Shaping a Minibinder to the Rothia DUF2218 Protein

A lysine at the end of a helix stands out on this face of the target, a DUF2218 domain-containing protein from Rothia. In the starting complex, aromatic and acidic side chains of an 86-residue minibinder converged on it. All structures and binding effects described here were computed, and none was measured in a laboratory.

Target sequence (possibly one domain of the protein): MSDSAYPALETLTARSRALVATDRPARYAKQLASHFGHKILAEEIADGHRLTFNRDGNFGGYADILVQPLDGADRLILHVYAEDAEKRERLEQVVGGHLERFGEKDGLVVTFTPGD

Starting binder sequence: MNELEKLIKSLDKYESNEFGFTDPARNVEYKGYDVSIQIDRAEGYYHVFVYESSFSEDDLNYKSVRVTNVEDILKAIDKLIEELNQ

Backbone model:
């Protein structure tokens, strides 16, 4: 039996998604996941990585960093899952802000839309 | 003063969030590399990242190191650049 220290994904009802326009989705996905992975849990999942934002029992939520085909091209897709809207917005700012800074030269813009 | 030196001199004004990451994060270009500095106020260190600005999707080509003194950051960055060139 596998014990999880973190809430099951399906229990987190405050969610959002960002479709990030870039010609280099895999590059930014790896950069983002590795950067956070030096301090928080980063796990491989289908099509990308799941980041578990938790420190000293303060669970902030999950962020999935995915590369998936959409409209004939691979796209960088971010999902945020949190317990409430405030935590969801916090993760959007953290993850989206980091990605925008990494991709500033490429003009990356990260806009989250609430819902799956 | 170059952009990296400006960033280093400004680090005391950056907040560290509850997960130990700088908000907002900022990359600067230095000697052709992308440099990011993260601050963990609770643990008392700077985590310095040096990325090659161009790399294949199969290889993430970067190095990083944690330092405790702001005065050591520039030397640490130069050392990481040297190591990336090896």
């Amino acid at each position: 039996m596998s014990d999880s220290a973190y809430p099951a994904l399906e229990t987190l009802t405050a969610r959002s998604r960002a479709l990030v326009a870039t010609d280099r989705p895999a590059r930014y996905a790896k950069q983002l996941a590795s950067h956070f992975g030096h301090k928080i849990l980063a796990e491989e999942i289908a099509d990308g990585h799941r980041l578990t934002f938790n420190r000293d029992g303060n669970f902030g939520g999950y962020a999935d960093i995915l590369v998936q085909p959409l409209d004939g091209a691979d796209r960088l897709i971010l999902h945020v899952y949190a317990e409430d809207a405030e935590k969801r917005e916090r993760l959007e700012q953290v993850v989206g802000g980091h990605l925008e800074r990494f991709g500033e030269k490429d003009g990356l813009v990260v806009t989250f839309t609430p819902g799956d | 003063m170059n952009e990296l030196e400006k960033l280093i001199k400004s680090l005391d004004k950056y907040e560290s969030n509850e997960f130990g990451f700088t908000d907002p994060a900022r990359n600067v270009e230095y000697k052709g590399y992308d440099v990011s500095i993260q601050i963990d106020r609770a643990e008392g260190y700077y985590h310095v990242f040096v990325y090659e600005s161009s790399f294949s999707e199969d290889d993430l080509n970067y190095k990083s190191v944690r330092v405790t003194n702001v005065e050591d950051i520039l030397k640490a960055i130069d050392k990481l650049i040297e190591e990336l060139n090896q």

That lysine, K39, lay among other basic target residues (R27, R55, R90, R101, K105), histidines (H35, H38, H98) and nonpolar side chains (F36, I40, F53, L91, F102). A script chose the substitutions, all in the binder. Each design was built on and compared with the best so far, the working design, and its substitutions were kept only if it replaced that design.

(1) In F55E/E57I/I73V, only the binder's loop residue F55 had a steady contact at stake, against target R27. For this variant, we would expect binding far weaker than the starting design's. No reliable pose emerged. Glutamate might have paired with arginine, but it lacks the flat face of a ring, which may have mattered more.

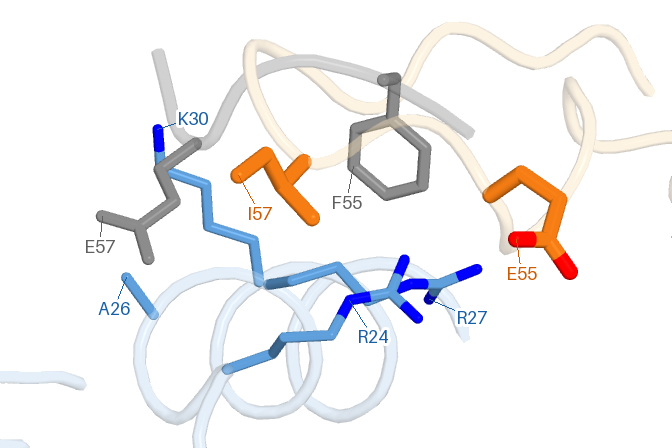
F55E/E57I overlaid on the earlier pose near target R24, A26, R27 and K30, with old side chains gray, new ones orange and target residues blue. These views use one predicted model apiece and draw its polar contacts as dashes; the discussion ignores those that don't recur across predictions.

(2) F19Q/E57I altered two loop residues: the uninvolved E57, and F19, which lay against target F53, N54, G60 and L91. Our model estimated that the pair diminished binding. The binder docked differently, with Q19 disengaged and I57 grazing target V94. A polar amide was probably a poor match for that largely nonpolar patch.

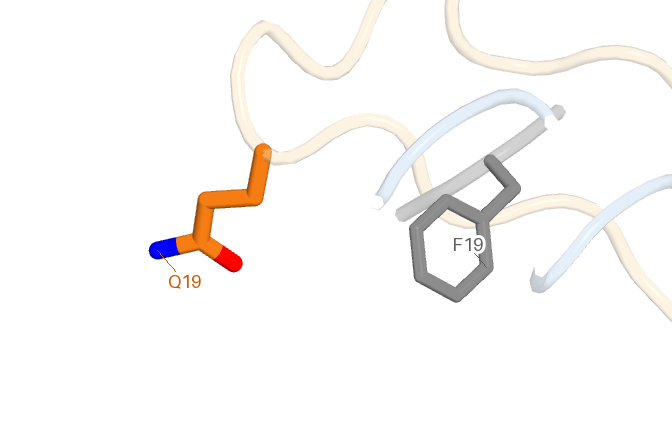
F19Q, with the earlier binder overlaid on the new pose.

(3) N17T/D40N/Y45R replaced the marginal N17 and two strand residues: D40, salt-bridged to target K39 and R55, and Y45, hydrogen-bonded to K39. The predicted consequence for complex formation was a large loss, with no dependable pose. Removing an acid and adding a base beside K39 plausibly turned attraction into repulsion.

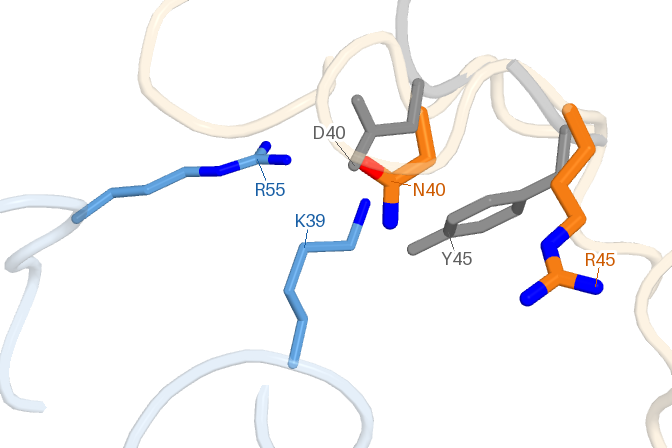
D40N/Y45R overlaid on the earlier pose beside target K39 and R55.

(4) F19Y/S36Q/E43D revisited F19 and changed S36, which brushed target H35 and F102, and E43, which paired with R55. We would expect weaker binding from this variant. In a shifted pose, Y19 kept F53 but lost N54, G60 and L91, Q36 engaged H35 and F102, and D43 switched to K39. Any of the three could have caused the shift.

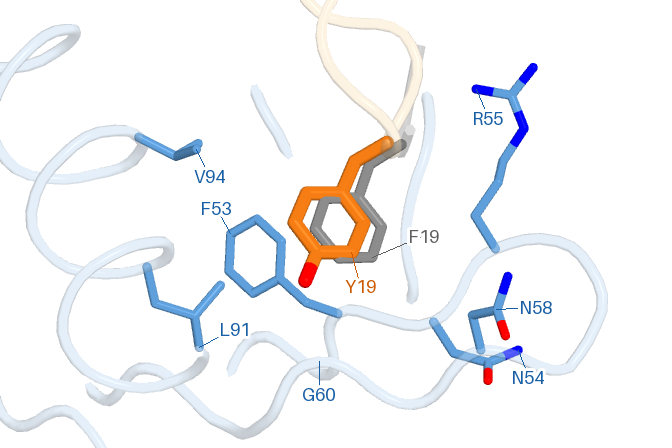
F19Y among target F53, N54, R55, G60 and L91.

(5) N27Q/R66K changed binder N27, resting on target F102, and R66, hydrogen-bonded to the backbone of H38. The model estimated a boost in binding, and this became the working design. Q27 stayed on F102 and added hydrogen bonds to its backbone and to Q31. The longer amide's reach seems to have outweighed the loss of backbone bonds from binder positions 66 and 19.

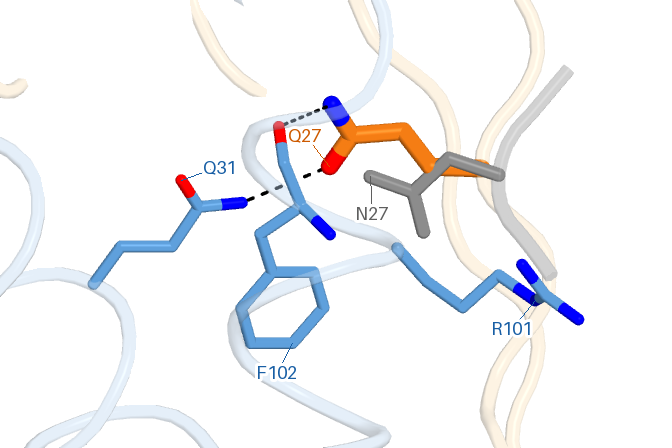
N27Q beside target Q31, R101 and F102.

(6) F21S/D23Y removed a loop ring nestled against target F36, K39 and I40, and an acid paired with R90. The computed consequence was a large loss in binding. S21 only skimmed K39, and Y23 found no lasting partner. Nonpolar burial and charge pairing disappeared together, and both probably counted.

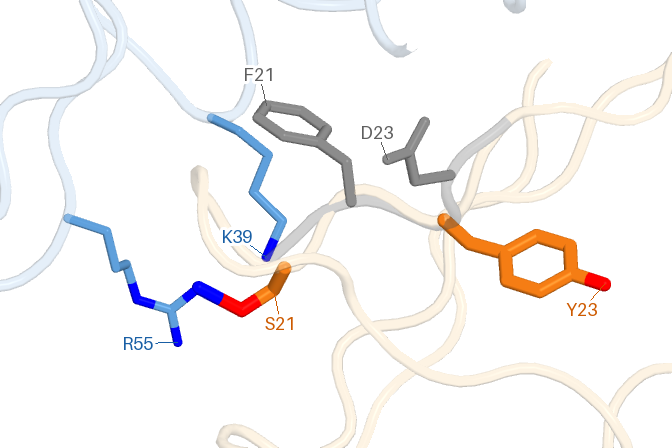
F21S/D23Y with target K39 and R55, the earlier binder overlaid on the new pose.

(7) F19Y/A42R/S56P changed F19 on its nonpolar patch, A42 at the fringe of target R55, and the noncontacting S56. Here we would expect stronger binding, and all three were carried forward. Y19 preserved the phenylalanine's packing, so tyrosine alone hardly explained design 4. R42 lay against R55 despite their like charges and formed a salt bridge with target D56, a possible source of the gain. P56 made no steady contact but may have stiffened its loop.

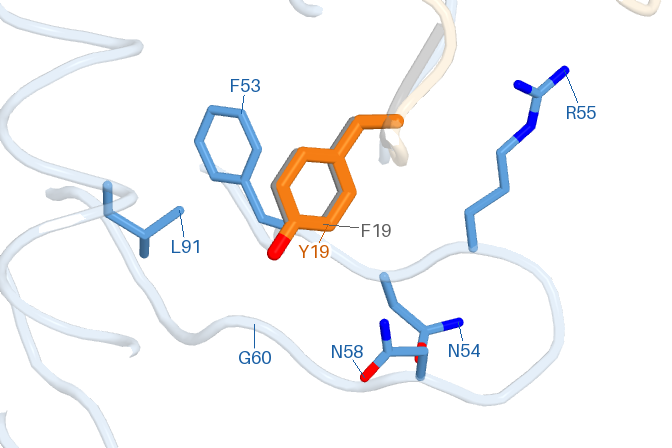
F19Y beside target F53, N54, G60 and L91.

(8) D23I/Q27L/R42E altered the binder's partners for target R90, for Q31 and F102, and for R55 and D56, respectively. Our model estimated sharply diminished binding. I23 moved onto H98, L27 kept only its packing on F102, and E42 paired with R55 but faced the like-charged D56. Nonpolar side chains at 23 and 27 apparently could not repay the polar bonds they displaced.

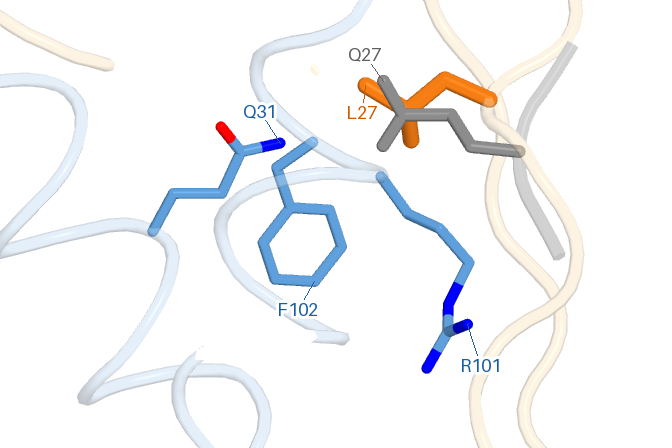
Q27L beside target Q31, R101 and F102.

(9) G20Y/Y51S changed a loop glycine whose backbone bonded to target K39, and a strand tyrosine lying on Q31. The predicted effect on complex formation was a large loss, and no pose could be trusted. A bulky ring may have distorted the loop at 20, while serine was probably too small to cover Q31.

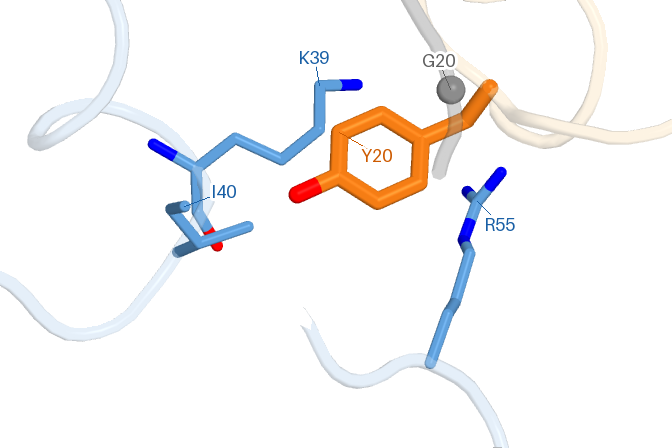
G20Y overlaid on the earlier pose near target K39, I40 and R55.

(10) F49L/L60A/Y62K replaced binder residues along one target helix: F49 on H35 and H38, L60 on R27, K30 and Q31, and Y62 on S34 and H38. We would expect much weaker binding for this variant, which yielded no credible pose. It likely gave up too much packing surface, and it also brought a lysine to a basic face.

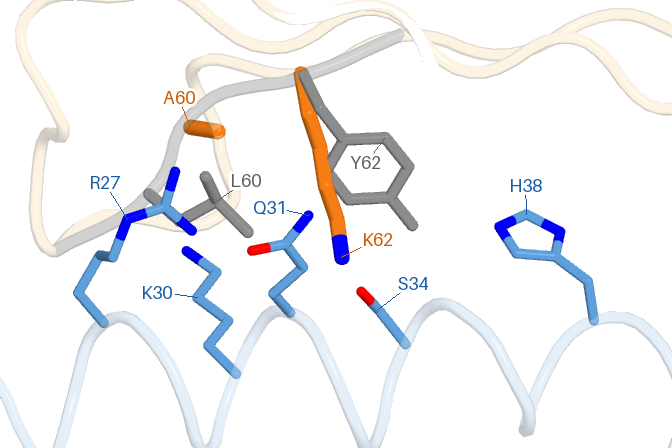
L60A/Y62K overlaid on the earlier pose along target R27, K30, Q31, S34 and H38.

(11) D23E/R42I/E43L lengthened the acid paired with target R90 and replaced the charged loop residues beside R55 and D56. The model estimated that binding fell steeply. The binder settled elsewhere, with E23 bonded to target S34, I42 unengaged and L43 making only glancing contacts. Losing the charge pairs at 42 and 43 may have released the original pose.

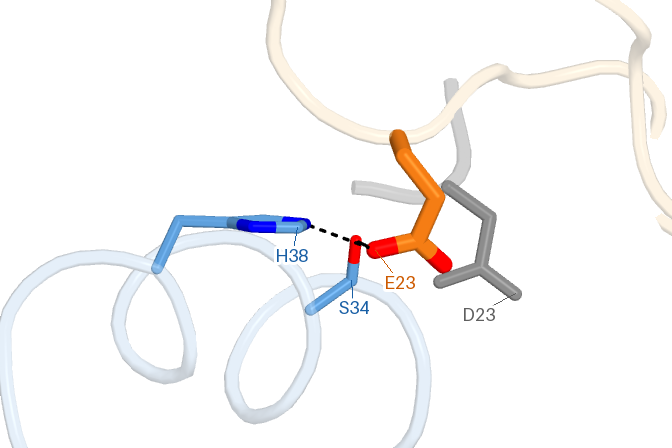
D23E near target S34 and H38, the earlier binder overlaid on the new pose.

(12) S10E/D23E/A25G/Q38D changed the noncontacting helix residue S10, D23 at target R90, A25 on H98, and the strand residue Q38, hydrogen-bonded to H35 and H98. The computed consequence was a gain in binding, making this the working design. E23 held R90 this time, G25 bonded to R101 through its backbone, and D38 stayed on H35 while pairing with K39. Added negative charge plausibly suited the site, although no substitution was tested alone.

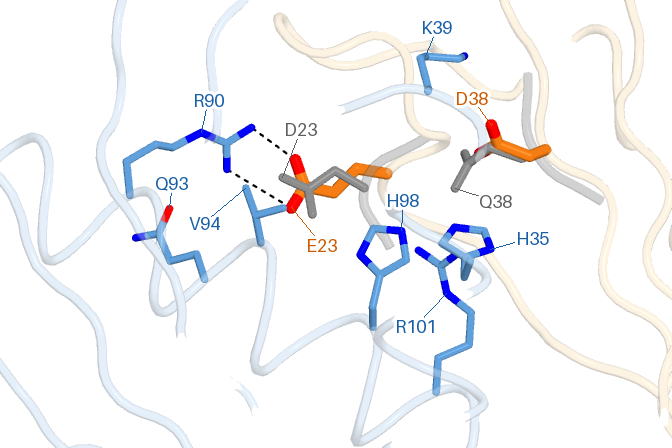
D23E/Q38D among target H35, K39, R90, V94 and H98.

(13) E29I/D34T/L60Q removed strand acids paired with target K105 (D34 also with R27) and the leucine on R27, K30 and Q31. We would expect this variant to bind far more weakly. I29 scarcely reached K105, T34 and Q60 made no steady contact, and binder D58 lost its hold on target R24, A26 and R27. This flank seemed to depend on its acids, its leucine or both.

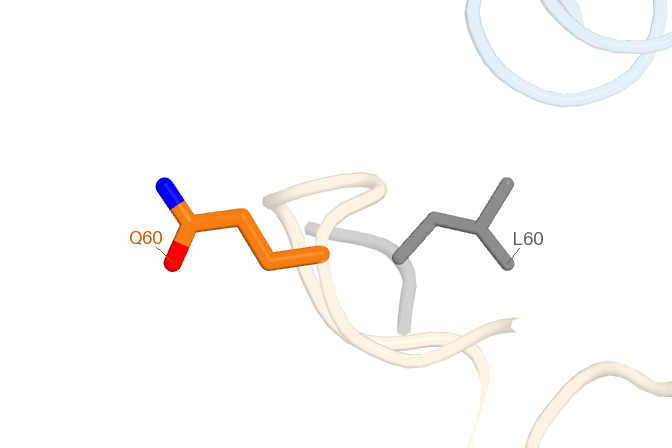
L60Q, with the earlier binder overlaid on the new pose.

(14) T22F/E23R/P24E/P56M changed T22, backbone-bonded to target R101, E23, paired with R90, and two peripheral prolines. Our model estimated greatly diminished binding. None of the new residues made a firm contact, and binder Y19 and F21 lost L91 and H35, respectively. Charge reversal opposite R90 was a likely contributor, perhaps compounded by looser loops.

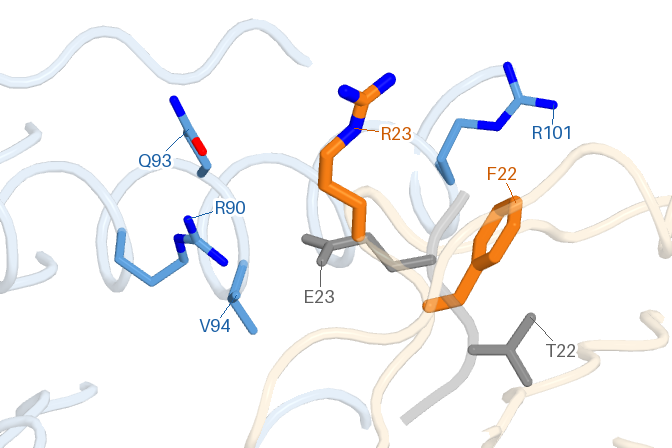
T22F/E23R near target R90, Q93, V94 and R101.

(15) E18D/E43G/Y62H shortened a loop acid paired with target R90, removed one now barely reaching R55, and exchanged the ring on S34 and H38. The predicted consequence was a large loss in binding. D18 kept R90 and H62 kept H38, but the S34 packing vanished, as did the binder's Y19–L91, F21–I40 and E23–R90 contacts. The shorter acid may have tugged its loop out of place, though the contacts only partly explained so large a drop.

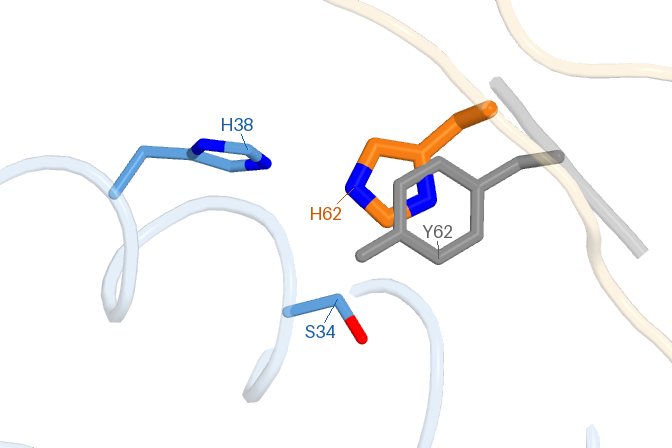
Y62H beside target S34 and H38.

(16) R26K/S36D/D59T changed R26 and S36, at the margins of target R101 and F102, and D59, paired with K30. For this variant, we would expect stronger binding, and it became the working design. K26 remained marginal, whereas D36 formed a salt bridge with R101. T59 gave up K30 but, like binder E52 and S53, gained a backbone hydrogen bond to R27. The new charge pair and a better seated loop could both have helped.

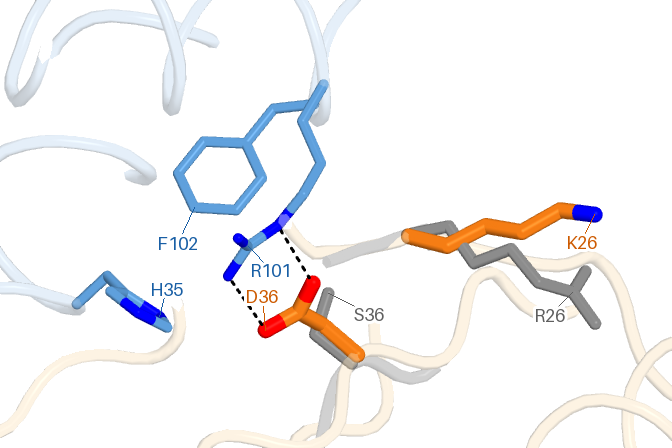
R26K/S36D near target H35, R101 and F102.

(17) E23R/E43D/E52L/L60I altered E23 at target R90 and V94, E43 at R55, E52 at R27, and L60 on R27, K30 and Q31. The model estimated much diminished binding. D43 kept its salt bridge, but R23 confronted R90, L52 disengaged and I60 retained only K30. Charge repulsion and the poorer fit of a β-branched side chain were the probable causes.

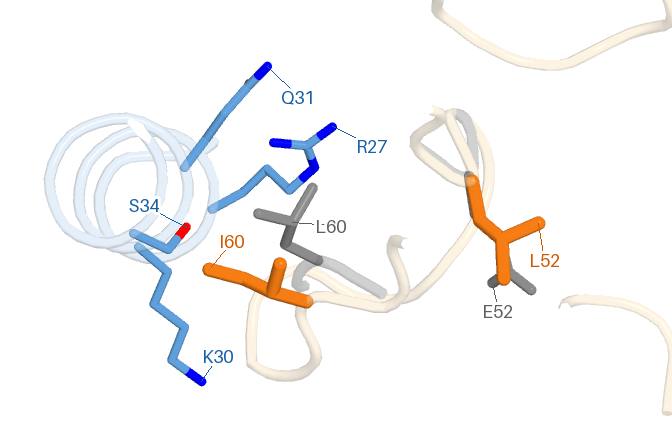
E52L/L60I near target R27, K30, Q31 and S34.

The best design overall was design 16, which accumulated the substitutions of designs 5, 7, 12 and 16. It had a confidently modelled interface and was predicted to bind far better than the starting binder.

Final binder sequence: MNELEKLIKELDKYESNEYGFTEPGKQVEYKGYDVDIDIDRREGYYHVFVYESSFPEDTLNYKSVKVTNVEDILKAIDKLIEELNQ

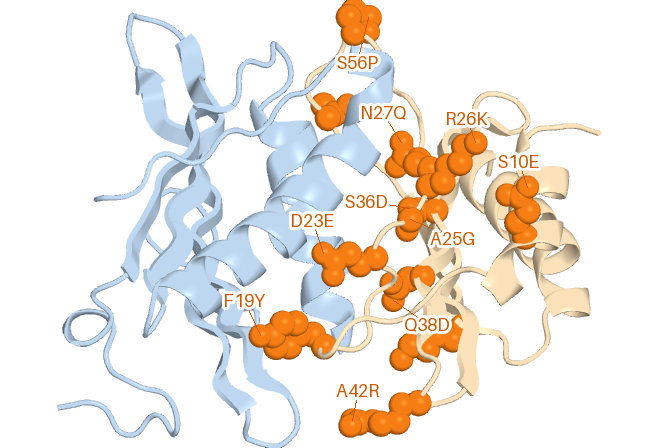
The final complex, with the target pale blue, the binder pale orange and side chains differing from the start as orange spheres.

Because substitutions always came in groups, the preferences of single positions remain inferences. The predictions favor acids facing the target's basic residues: binder positions 18 and 23 for R90, 29 and 34 for K105, 36 for R101, 38 and 40 for K39, and 40 and 43 for R55. Arginine at 42, within reach of target D56, was an accepted exception. They also favor phenylalanine or tyrosine at 19 against F53 and L91, phenylalanine at 21 against F36 and I40, glycine between them, and glutamine at 27 to bridge Q31 and F102. Along the target helix from R27 to H38, they favor aromatic rings at 49, 51 and 62 and leucine at 60. They disfavor basic residues opposite R90 or K39, nonpolar replacements for salt-bridging residues, and smaller or more polar side chains at the packing positions.